The target is a STAS/SEC14 domain-containing protein from Pirellulaceae.

Target sequence: MVKLSVQQLEHSDYLEFICSGDSVPGDWEELVEVVLQECQRTGKSAVLVDGLNVSTPMDNMTRYRVGLLVAEKFGPSYKIAALTPREHINFFWETVAHNRGAKVKTASDRDTLVTWLREAE

Starting nanobody (VHH), numbered sequentially along the chain: QVQLQESGGGLVQPGGSLRLSCAASGSSKNFDLMGWYRQPPGKQREWVATIFIEGPANYADSVKGRFAISRDNAKNTVYLQMNDLKPEDTAVYYCNAMQPGSESWGQGTQVTVSS

Structure prediction before any mutation:
């Protein structure tokens, strides 16, 4: 079912998930669950999802559902950063999640996101 | 059954201003998110701005400082104030509105920026 290719990397202070290819319906929602499980397994609470090589952006309904799911599963306890091609960014999932208490950030620049992940609350 | 109707498009000279409106009908409740997209000639539809029901607003880099999105929740209407318009802003502008389980698009309104 999952067509999205995902490579996991563990850094000293955050987890990274490198995504590529095309997604099919449900892939992003499944990834949210995988991210949560890996955070629980490793004790990490900061996450970078690298989507620069994803060819098809999430449609708006998927962005909305992902935003709701991220807020539900992670809340304020985790920091979730999404590295996204500039032309794919519309802030829908981030705004949905943030307004419901999640700590999230989307950008097209890796250094911006890693700096944010390392900032104290 | 929700219908979105855009208005306010037209022909304007570079440096000019336009205000787009999008009224939603067929729902007694406000949408969580409303926004504007545009499709320039020969290009894919691209995001312009989004506003959540209680704020905040977000903008594409290409329009920050020139465009302002706002909404009137009593009228179930979203607006896009476009200032300092440039030829590259020429596009069909589409209104978008979202709730859980529902997404609606308007028919589009043409904005042309030309001498």
């Amino acid at each position: 079912m999952v067509k999205l290719s995902v490579q996991q990397l563990e850094h000293s202070d955050y987890l990274e998930f490198i995504c590529s290819g095309d997604s099919v319906p449900g892939d992003w929602e499944e990834l949210v669950e995988v991210v949560l499980q890996e955070c629980q397994r490793t004790g990490k609470s900061a996450v970078l999802v690298d989507g620069l090589n994803v060819s098809t952006p999430m449609d708006n309904m998927t962005r909305y559902r992902v935003g709701l799911l991220v807020a539900e599963k992670f809340g304020p306890s985790y920091k979730i950063a999404a590295l996204t091609p500039r032309e794919h960014i519309n802030f829908f999932w981030e705004t949905v999640a943030h307004n419901r208490g999640a700590k999230v950030k989307t950008a097209s620049d890796r250094d911006t996101l890693v700096t944010w992940l390392r900032e104290a609350e | 059954q929700v219908q979105l109707q855009e208005s306010g498009g037209g022909l304007v000279q570079p440096g000019g201003s336009l205000r787009l409106s999008c009224a939603a009908s067929g729902s007694s409740k406000n949408f969580d998110l409303m926004g504007w997209y545009r499709q320039p000639p020969g290009k894919q539809r691209e995001w312009v701005a989004t506003i959540f029901i209680e704020g905040p607003a977000n903008y594409a880099d290409s329009v920050k400082g020139r465009f302002a999105i706002s909404r009137d929740n009593a009228k179930n209407t979203v607006y896009l104030q476009m200032n300092d318009l440039k030829p590259e802003d020429t596009a069909v502008y589409y209104c978008n509105a979202m709730q859980p389980g529902s997404e609606s698009w308007g028919q589009g309104t043409q904005v042309t920026v030309s001498s």

All structures and outcomes described here were computed, and none was measured in a binding experiment.

Trial 1 put tyrosine in place of Leu33, in the binder's CDR1, and the variant ranked about the same as the starting design. Neither could be placed on the target with confidence, so there were no reliable contacts to compare. The starting sequence remained the working design.

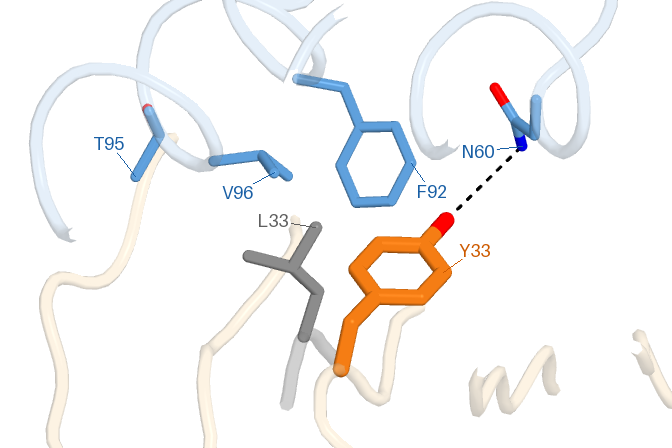
Tyrosine in place of binder Leu33 near target Asn60, Phe92, Thr95 and Val96, with the old side chain gray, the new one orange and the target's residues blue. These views use one predicted model apiece and draw its polar contacts as dashes; only those that persist from model to model count as bonds in the text.

With threonine in place of Met98, in the binder's CDR3, trial 2 ranked worse. The substitution exchanged a long, flexible, nonpolar side chain for a short, branched one bearing a hydroxyl. The binding position was uncertain both before and after, so contacts could not explain the decline. Methionine stayed.

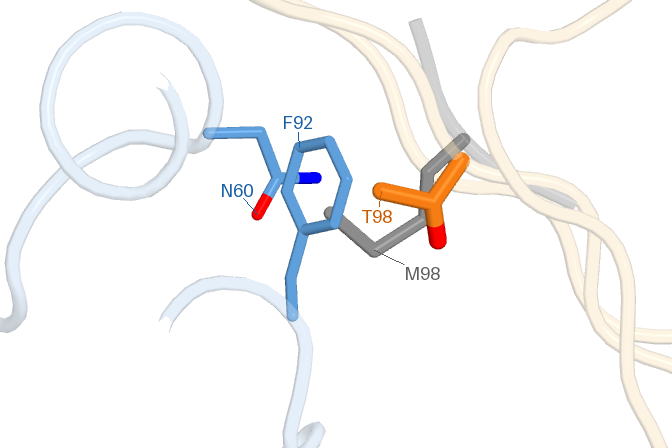
Threonine in place of binder Met98 near target Asn60 and Phe92, with the old binder laid onto the new pose.

Trial 3 tested proline in place of the binder's Leu33 and came out ahead in the prediction. The nanobody now took up a well-defined position, with Pro33 resting against the target's Phe92. Proline offers a compact nonpolar ring and restricts the backbone, so it may have both fitted the aromatic surface and steadied CDR1. This variant became the working design.

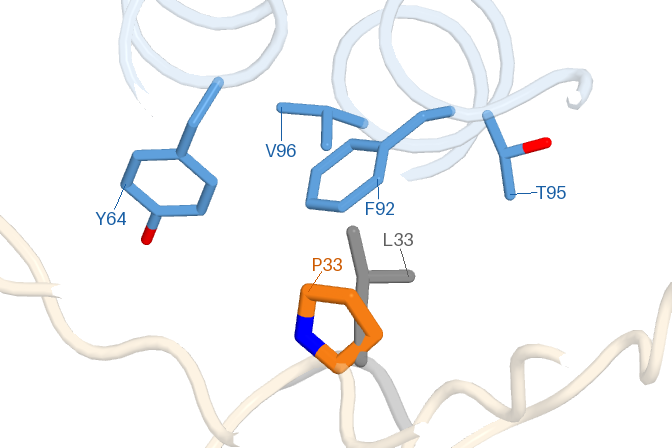
Proline in place of binder Leu33, with target Tyr64, Phe92, Thr95 and Val96.

In trial 4, tyrosine in place of Pro56, in the binder's CDR2, ranked lower. The proline had lain against Thr95 on a target helix, whereas the variant had no dependable placement. Either the bulk of tyrosine or the loss of proline's hold on the loop could have been responsible, and the substitution was dropped.

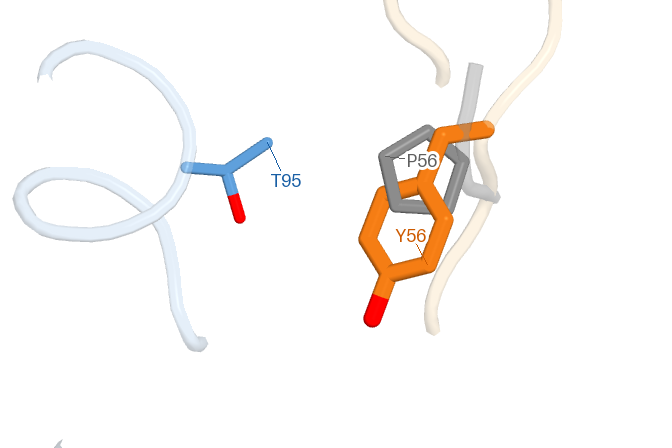
Tyrosine in place of binder Pro56 beside target Thr95, with the variant laid onto the earlier design's pose.

Tryptophan in place of Pro100, in the binder's CDR3, came out behind in trial 5. Pro100 had only grazed the target's Tyr64. A large aromatic ring might in principle extend such a contact, but here the model lost confidence in the whole arrangement. Proline was retained.

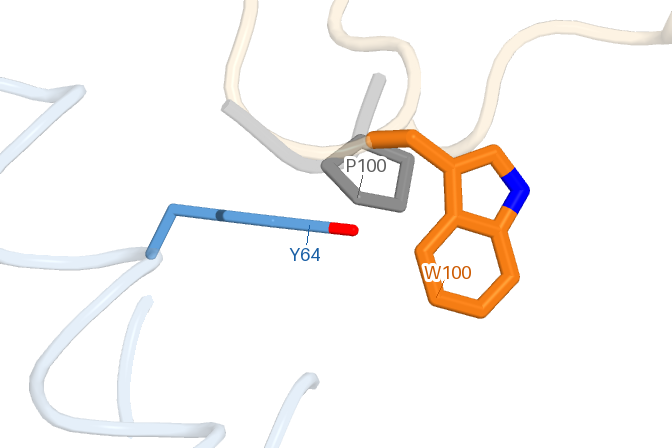
Tryptophan in place of binder Pro100, with target Tyr64.

Trial 6, with threonine in place of the binder's Pro56, ranked worse than the working design. The contact with the target's Thr95 gave way to an uncertain placement. Threonine is far smaller than tyrosine, so excess bulk alone was an unlikely explanation for the two results at this position.

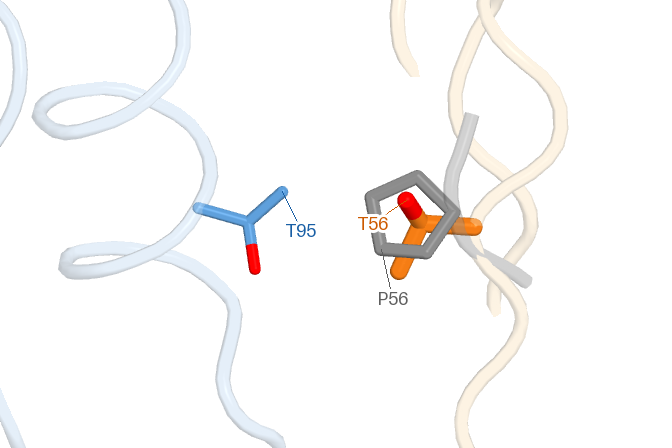
Threonine in place of binder Pro56, with target Thr95.

Glutamine in place of the binder's Pro56 ranked lower in trial 7. Its flexible side chain can donate and accept hydrogen bonds, yet no reliable interface emerged to replace the one in which proline met the target's Thr95. Three quite different replacements had now fared alike, suggesting that the proline ring itself mattered. Pro56 stayed.

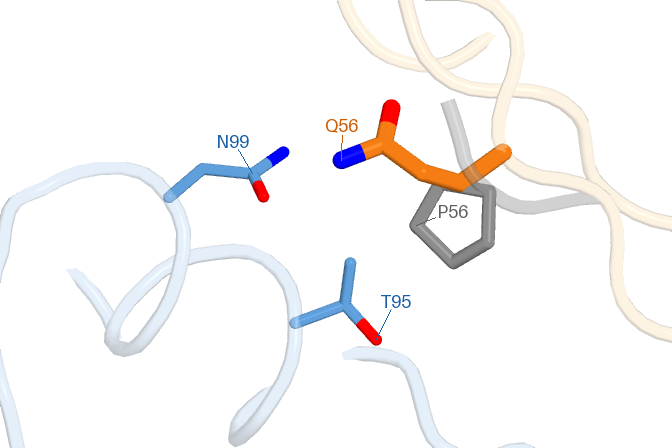
Glutamine in place of binder Pro56 near target Thr95 and Asn99, with the variant laid onto the earlier design's pose.

Trial 8 introduced tyrosine in place of Phe52, in the binder's CDR2, and fell behind in the prediction. Phe52 had sat against the target's Thr95 and Val96, and with tyrosine the complex was no longer well defined. The two side chains differ only by a hydroxyl, which may have lacked room or a hydrogen-bonding partner on this largely nonpolar patch. Phenylalanine was kept.

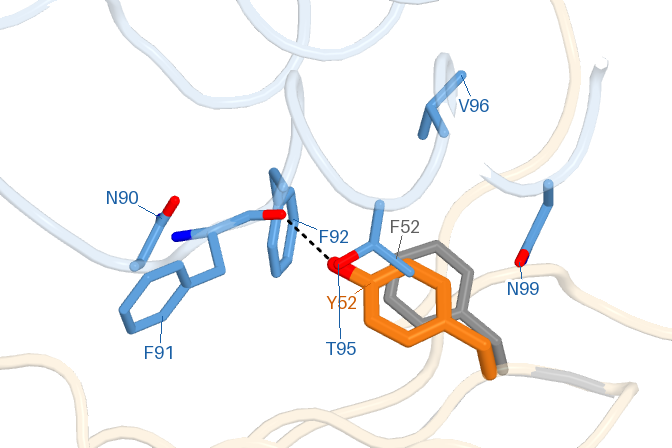
Tyrosine in place of binder Phe52, with target Asn90, Phe91, Phe92, Thr95, Val96 and Asn99.

In trial 9, arginine in place of Gly101, in the binder's CDR3, left the ranking essentially unchanged. Both residues made only marginal contact with the target's Met61. That a long, charged side chain made so little difference suggested a position at the rim of the interface, open to solvent. The working design kept its glycine.

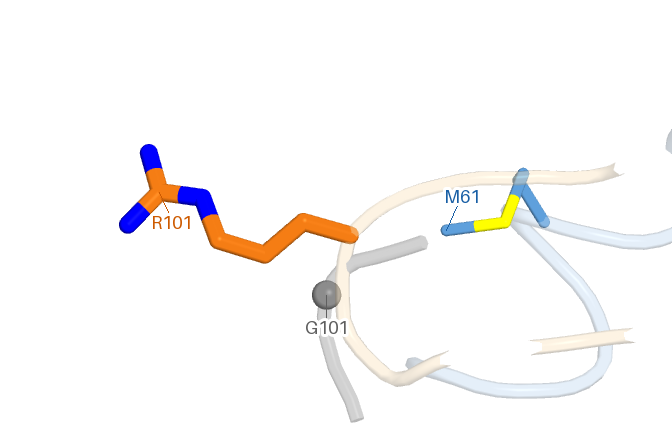
Arginine in place of binder Gly101, with target Met61.

Glycine in place of Ser102, also in the binder's CDR3, ranked better in trial 10. The residue itself merely brushed the target's Met61 before and after, and the contacts changed elsewhere. The binder's Thr50 came to rest against the target's Phe92, while binder Asn58 lost its packing against target Phe91 and binder Glu103 lost a hydrogen bond to target Asn60. Glycine permits backbone angles that serine disfavors, which may have let the nanobody settle differently, though this mix of gains and losses did not clearly explain the improvement. Gly102 joined Pro33 in the working design.

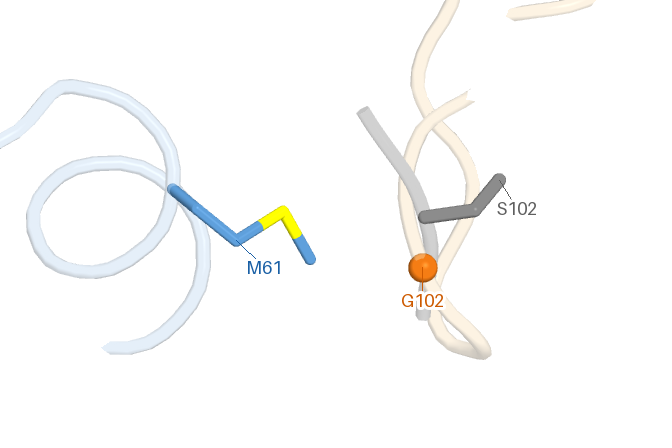
Glycine in place of binder Ser102, with target Met61.

Trial 11 put tryptophan in place of the binder's Pro100 in this updated background, and it ranked far lower. Proline had been in light contact with the target's Tyr64 and Leu68, and tryptophan again left the placement in doubt. So slight a contact seemed unlikely to account for so large a loss. More plausibly, proline shaped CDR3 or tryptophan was too large for the site. The substitution was discarded.

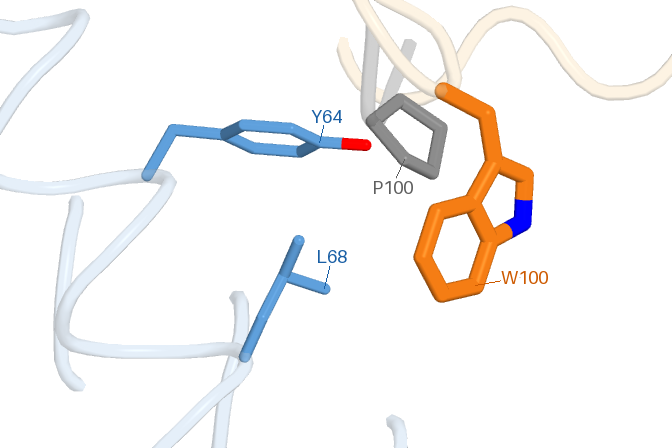
Tryptophan in place of binder Pro100 near target Tyr64 and Leu68, with the variant laid onto the earlier design's pose.

With tyrosine in place of the binder's Pro33, trial 12 came out far behind. Pro33 had been nestled against the target's Tyr64 and Phe92, and the variant could not be positioned reliably. Aromatic neighbors do not necessarily call for an aromatic partner, and the space beside these rings probably suited something smaller. Tyrosine's neutral result in trial 1 was consistent with this, since that design had no well-defined interface to lose. Pro33 stayed.

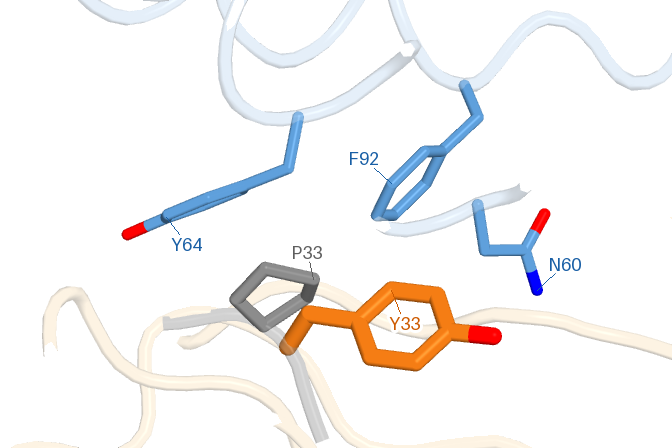
Tyrosine in place of binder Pro33, with target Asn60, Tyr64 and Phe92.

Lysine in place of Gly55, in the binder's CDR2, ranked far worse in trial 13. The glycine backbone had formed a hydrogen bond with the target's Asn99, while the lysine variant had no trustworthy placement. Lysine has the same backbone groups, so the likely difficulty was that its side chain hindered a close approach or disfavored the turn that glycine allowed. Gly55 was retained.

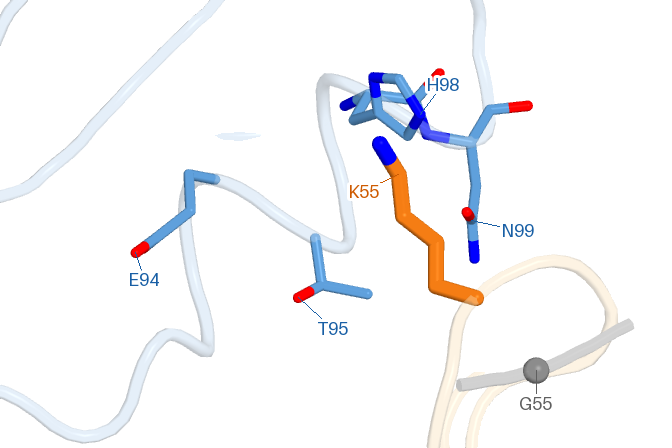
Lysine in place of binder Gly55 near target Glu94, Thr95, His98 and Asn99, with the variant laid onto the earlier design's pose.

Trial 14 restored leucine in place of the binder's Pro33 and ranked lower. This time the complex remained well defined. Leucine still met the target's Phe92 but did not keep proline's contact with target Tyr64, against which the binder's Asp32 now lay. A nonpolar side chain could evidently occupy the site, but proline's compact, rigid ring appeared to fit it better than leucine or tyrosine, and it was kept.

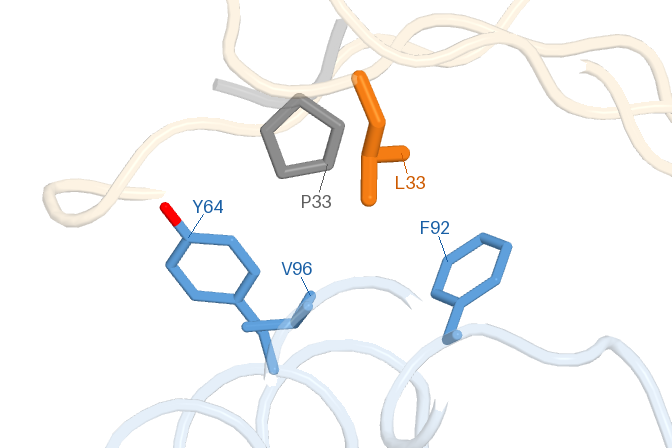
Leucine in place of binder Pro33, with target Tyr64, Phe92 and Val96.

In trial 15, isoleucine in place of Asn58, in the binder's CDR2, ranked far higher. Asparagine had made a hydrogen bond to the target's Thr95. Isoleucine gave this up and lay against the target's Phe91 and Phe92, where a loop meets a helix. An exposed hydrogen bond often contributes little because water competes for both partners, whereas covering aromatic rings with a hydrocarbon side chain shields nonpolar surface from water. That exchange probably explained the gain, and Ile58 entered the working design.

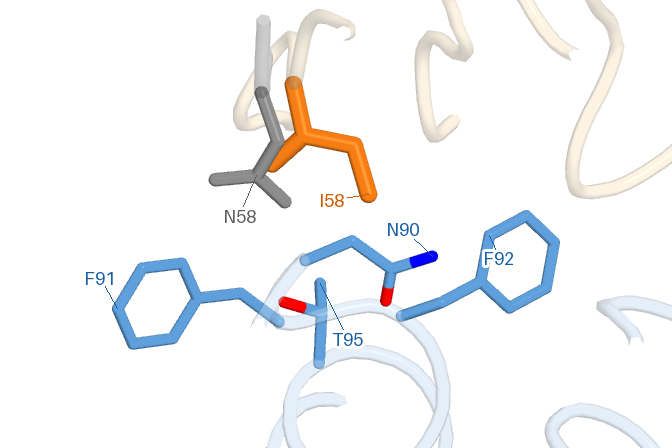
Isoleucine in place of binder Asn58, with target Asn90, Phe91, Phe92 and Thr95.

Proline in place of the binder's Phe52 came out far behind in trial 16. The phenyl ring had covered the target's Thr95 and Val96, and without it the docking became uncertain. Proline is nonpolar too, but it has much less reach and may have distorted the strand leading into CDR2. The substitution was not kept.

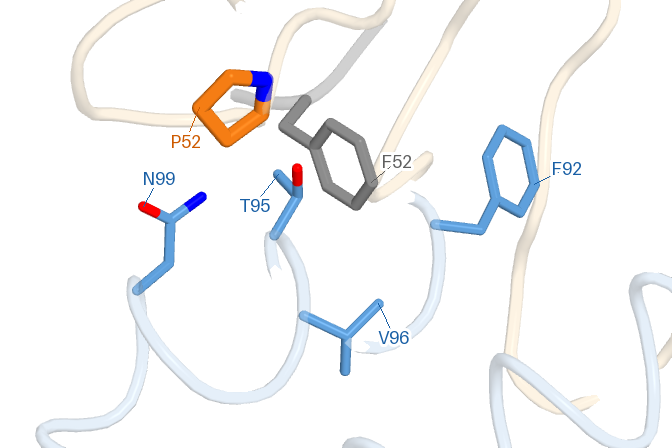
Proline in place of binder Phe52, with target Phe92, Thr95, Val96 and Asn99.

Trial 17 tested leucine in place of the binder's Pro56, and the result ranked worse. Leucine preserved the contact with the target's Thr95. Elsewhere, binder Asp32 gained a salt bridge to target Arg100 and binder Glu54 gained a hydrogen bond to target Asn99, but the backbone bond from binder Gly55 to that asparagine disappeared. The new polar contacts thus brought no net benefit. As with the other replacements here, the result suggested that proline held CDR2 in a useful shape, and it stayed.

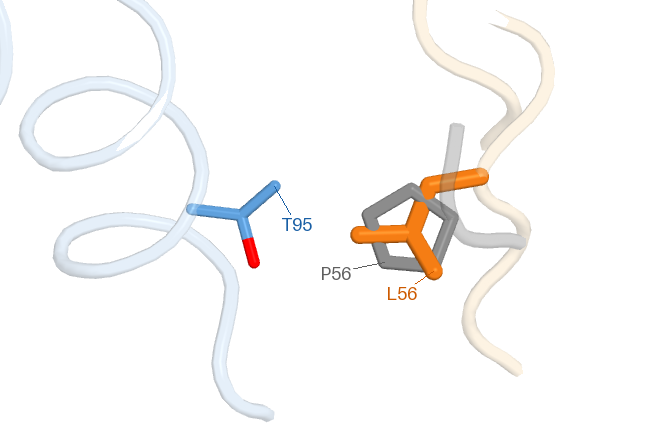
Leucine in place of binder Pro56, with target Thr95.

With arginine in place of the binder's Phe52, trial 18 ranked far lower. The packing against the target's Thr95 and Val96 was replaced by no convincing interface. Burying a charge there would be costly, and the target's nearby Arg100 may have added repulsion. Together with tyrosine and proline, this pointed to a site that favored a sizeable, wholly nonpolar side chain. Phe52 was retained.

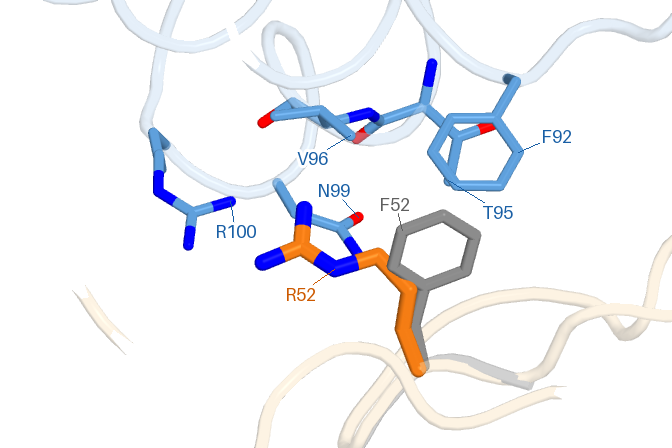
Arginine in place of binder Phe52 near target Phe92, Thr95, Val96, Asn99 and Arg100, with the variant laid onto the earlier design's pose.

Asparagine in place of Gln99, in the binder's CDR3, ranked level with the working design in trial 19. Glutamine had skimmed the target's Tyr64, and the shorter amide made similarly faint contact with target Met61 and Tyr64. Little appeared to depend on the length of this side chain, and glutamine stayed.

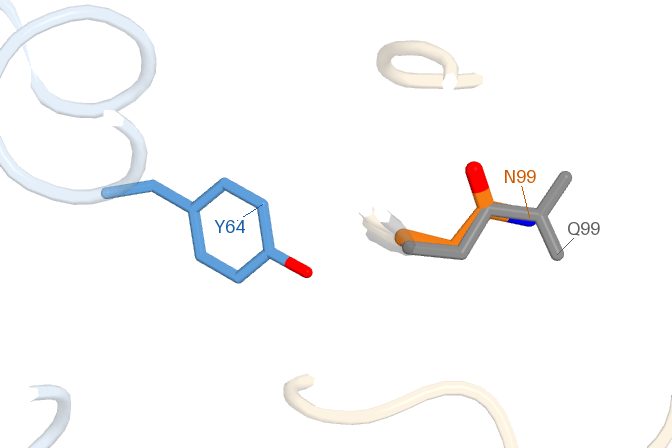
Asparagine in place of binder Gln99, with target Tyr64.

The best design overall was the one from trial 15, carrying proline in place of Leu33, isoleucine in place of Asn58 and glycine in place of Ser102. It ranked far better than the starting nanobody, and its interface was predicted with confidence.

Final sequence: QVQLQESGGGLVQPGGSLRLSCAASGSSKNFDPMGWYRQPPGKQREWVATIFIEGPAIYADSVKGRFAISRDNAKNTVYLQMNDLKPEDTAVYYCNAMQPGGESWGQGTQVTVSS

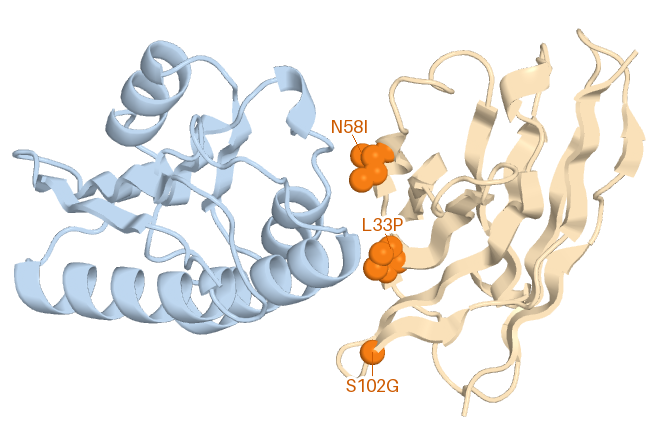
The whole final complex, with the target pale blue, the binder pale orange and the side chains that differ from the start shown as orange spheres.

The predictions favored a binder that covered the target's aromatic patch of Tyr64, Phe91 and Phe92 with closely fitting nonpolar side chains. On the binder, this meant a compact proline at 33 against target Tyr64 and Phe92, and a branched hydrophobic isoleucine at 58 against target Phe91 and Phe92. The binder's Thr50 also met target Phe92, while its long, flexible Met98 reached target Asn60, Met61, Tyr64 and Phe92, which in hindsight may explain why threonine did worse there.

Along the target helix bearing Thr95, Val96 and Asn99, the predictions favored an unsubstituted aromatic ring at binder position 52, glycine at 55 for the backbone hydrogen bond, and proline at 56. In CDR3, they preferred proline to tryptophan at 100, beside target Leu68, and glycine to serine at 102, while positions 99 and 101 tolerated the substitutions tried. Binder Tyr37 hydrogen-bonded to target Asn60, and binder Trp47 and Glu103 rested against target Asn90 and Met61 respectively, but their importance was not tested.

The changes to avoid, by these predictions, were bulky aromatics at binder positions 33 and 100, polarity, charge or a much shorter side chain at 52, a long side chain at 55, and loss of the proline at 56. Nonpolar fit, and apparently loop shape, counted for more than added polar contacts.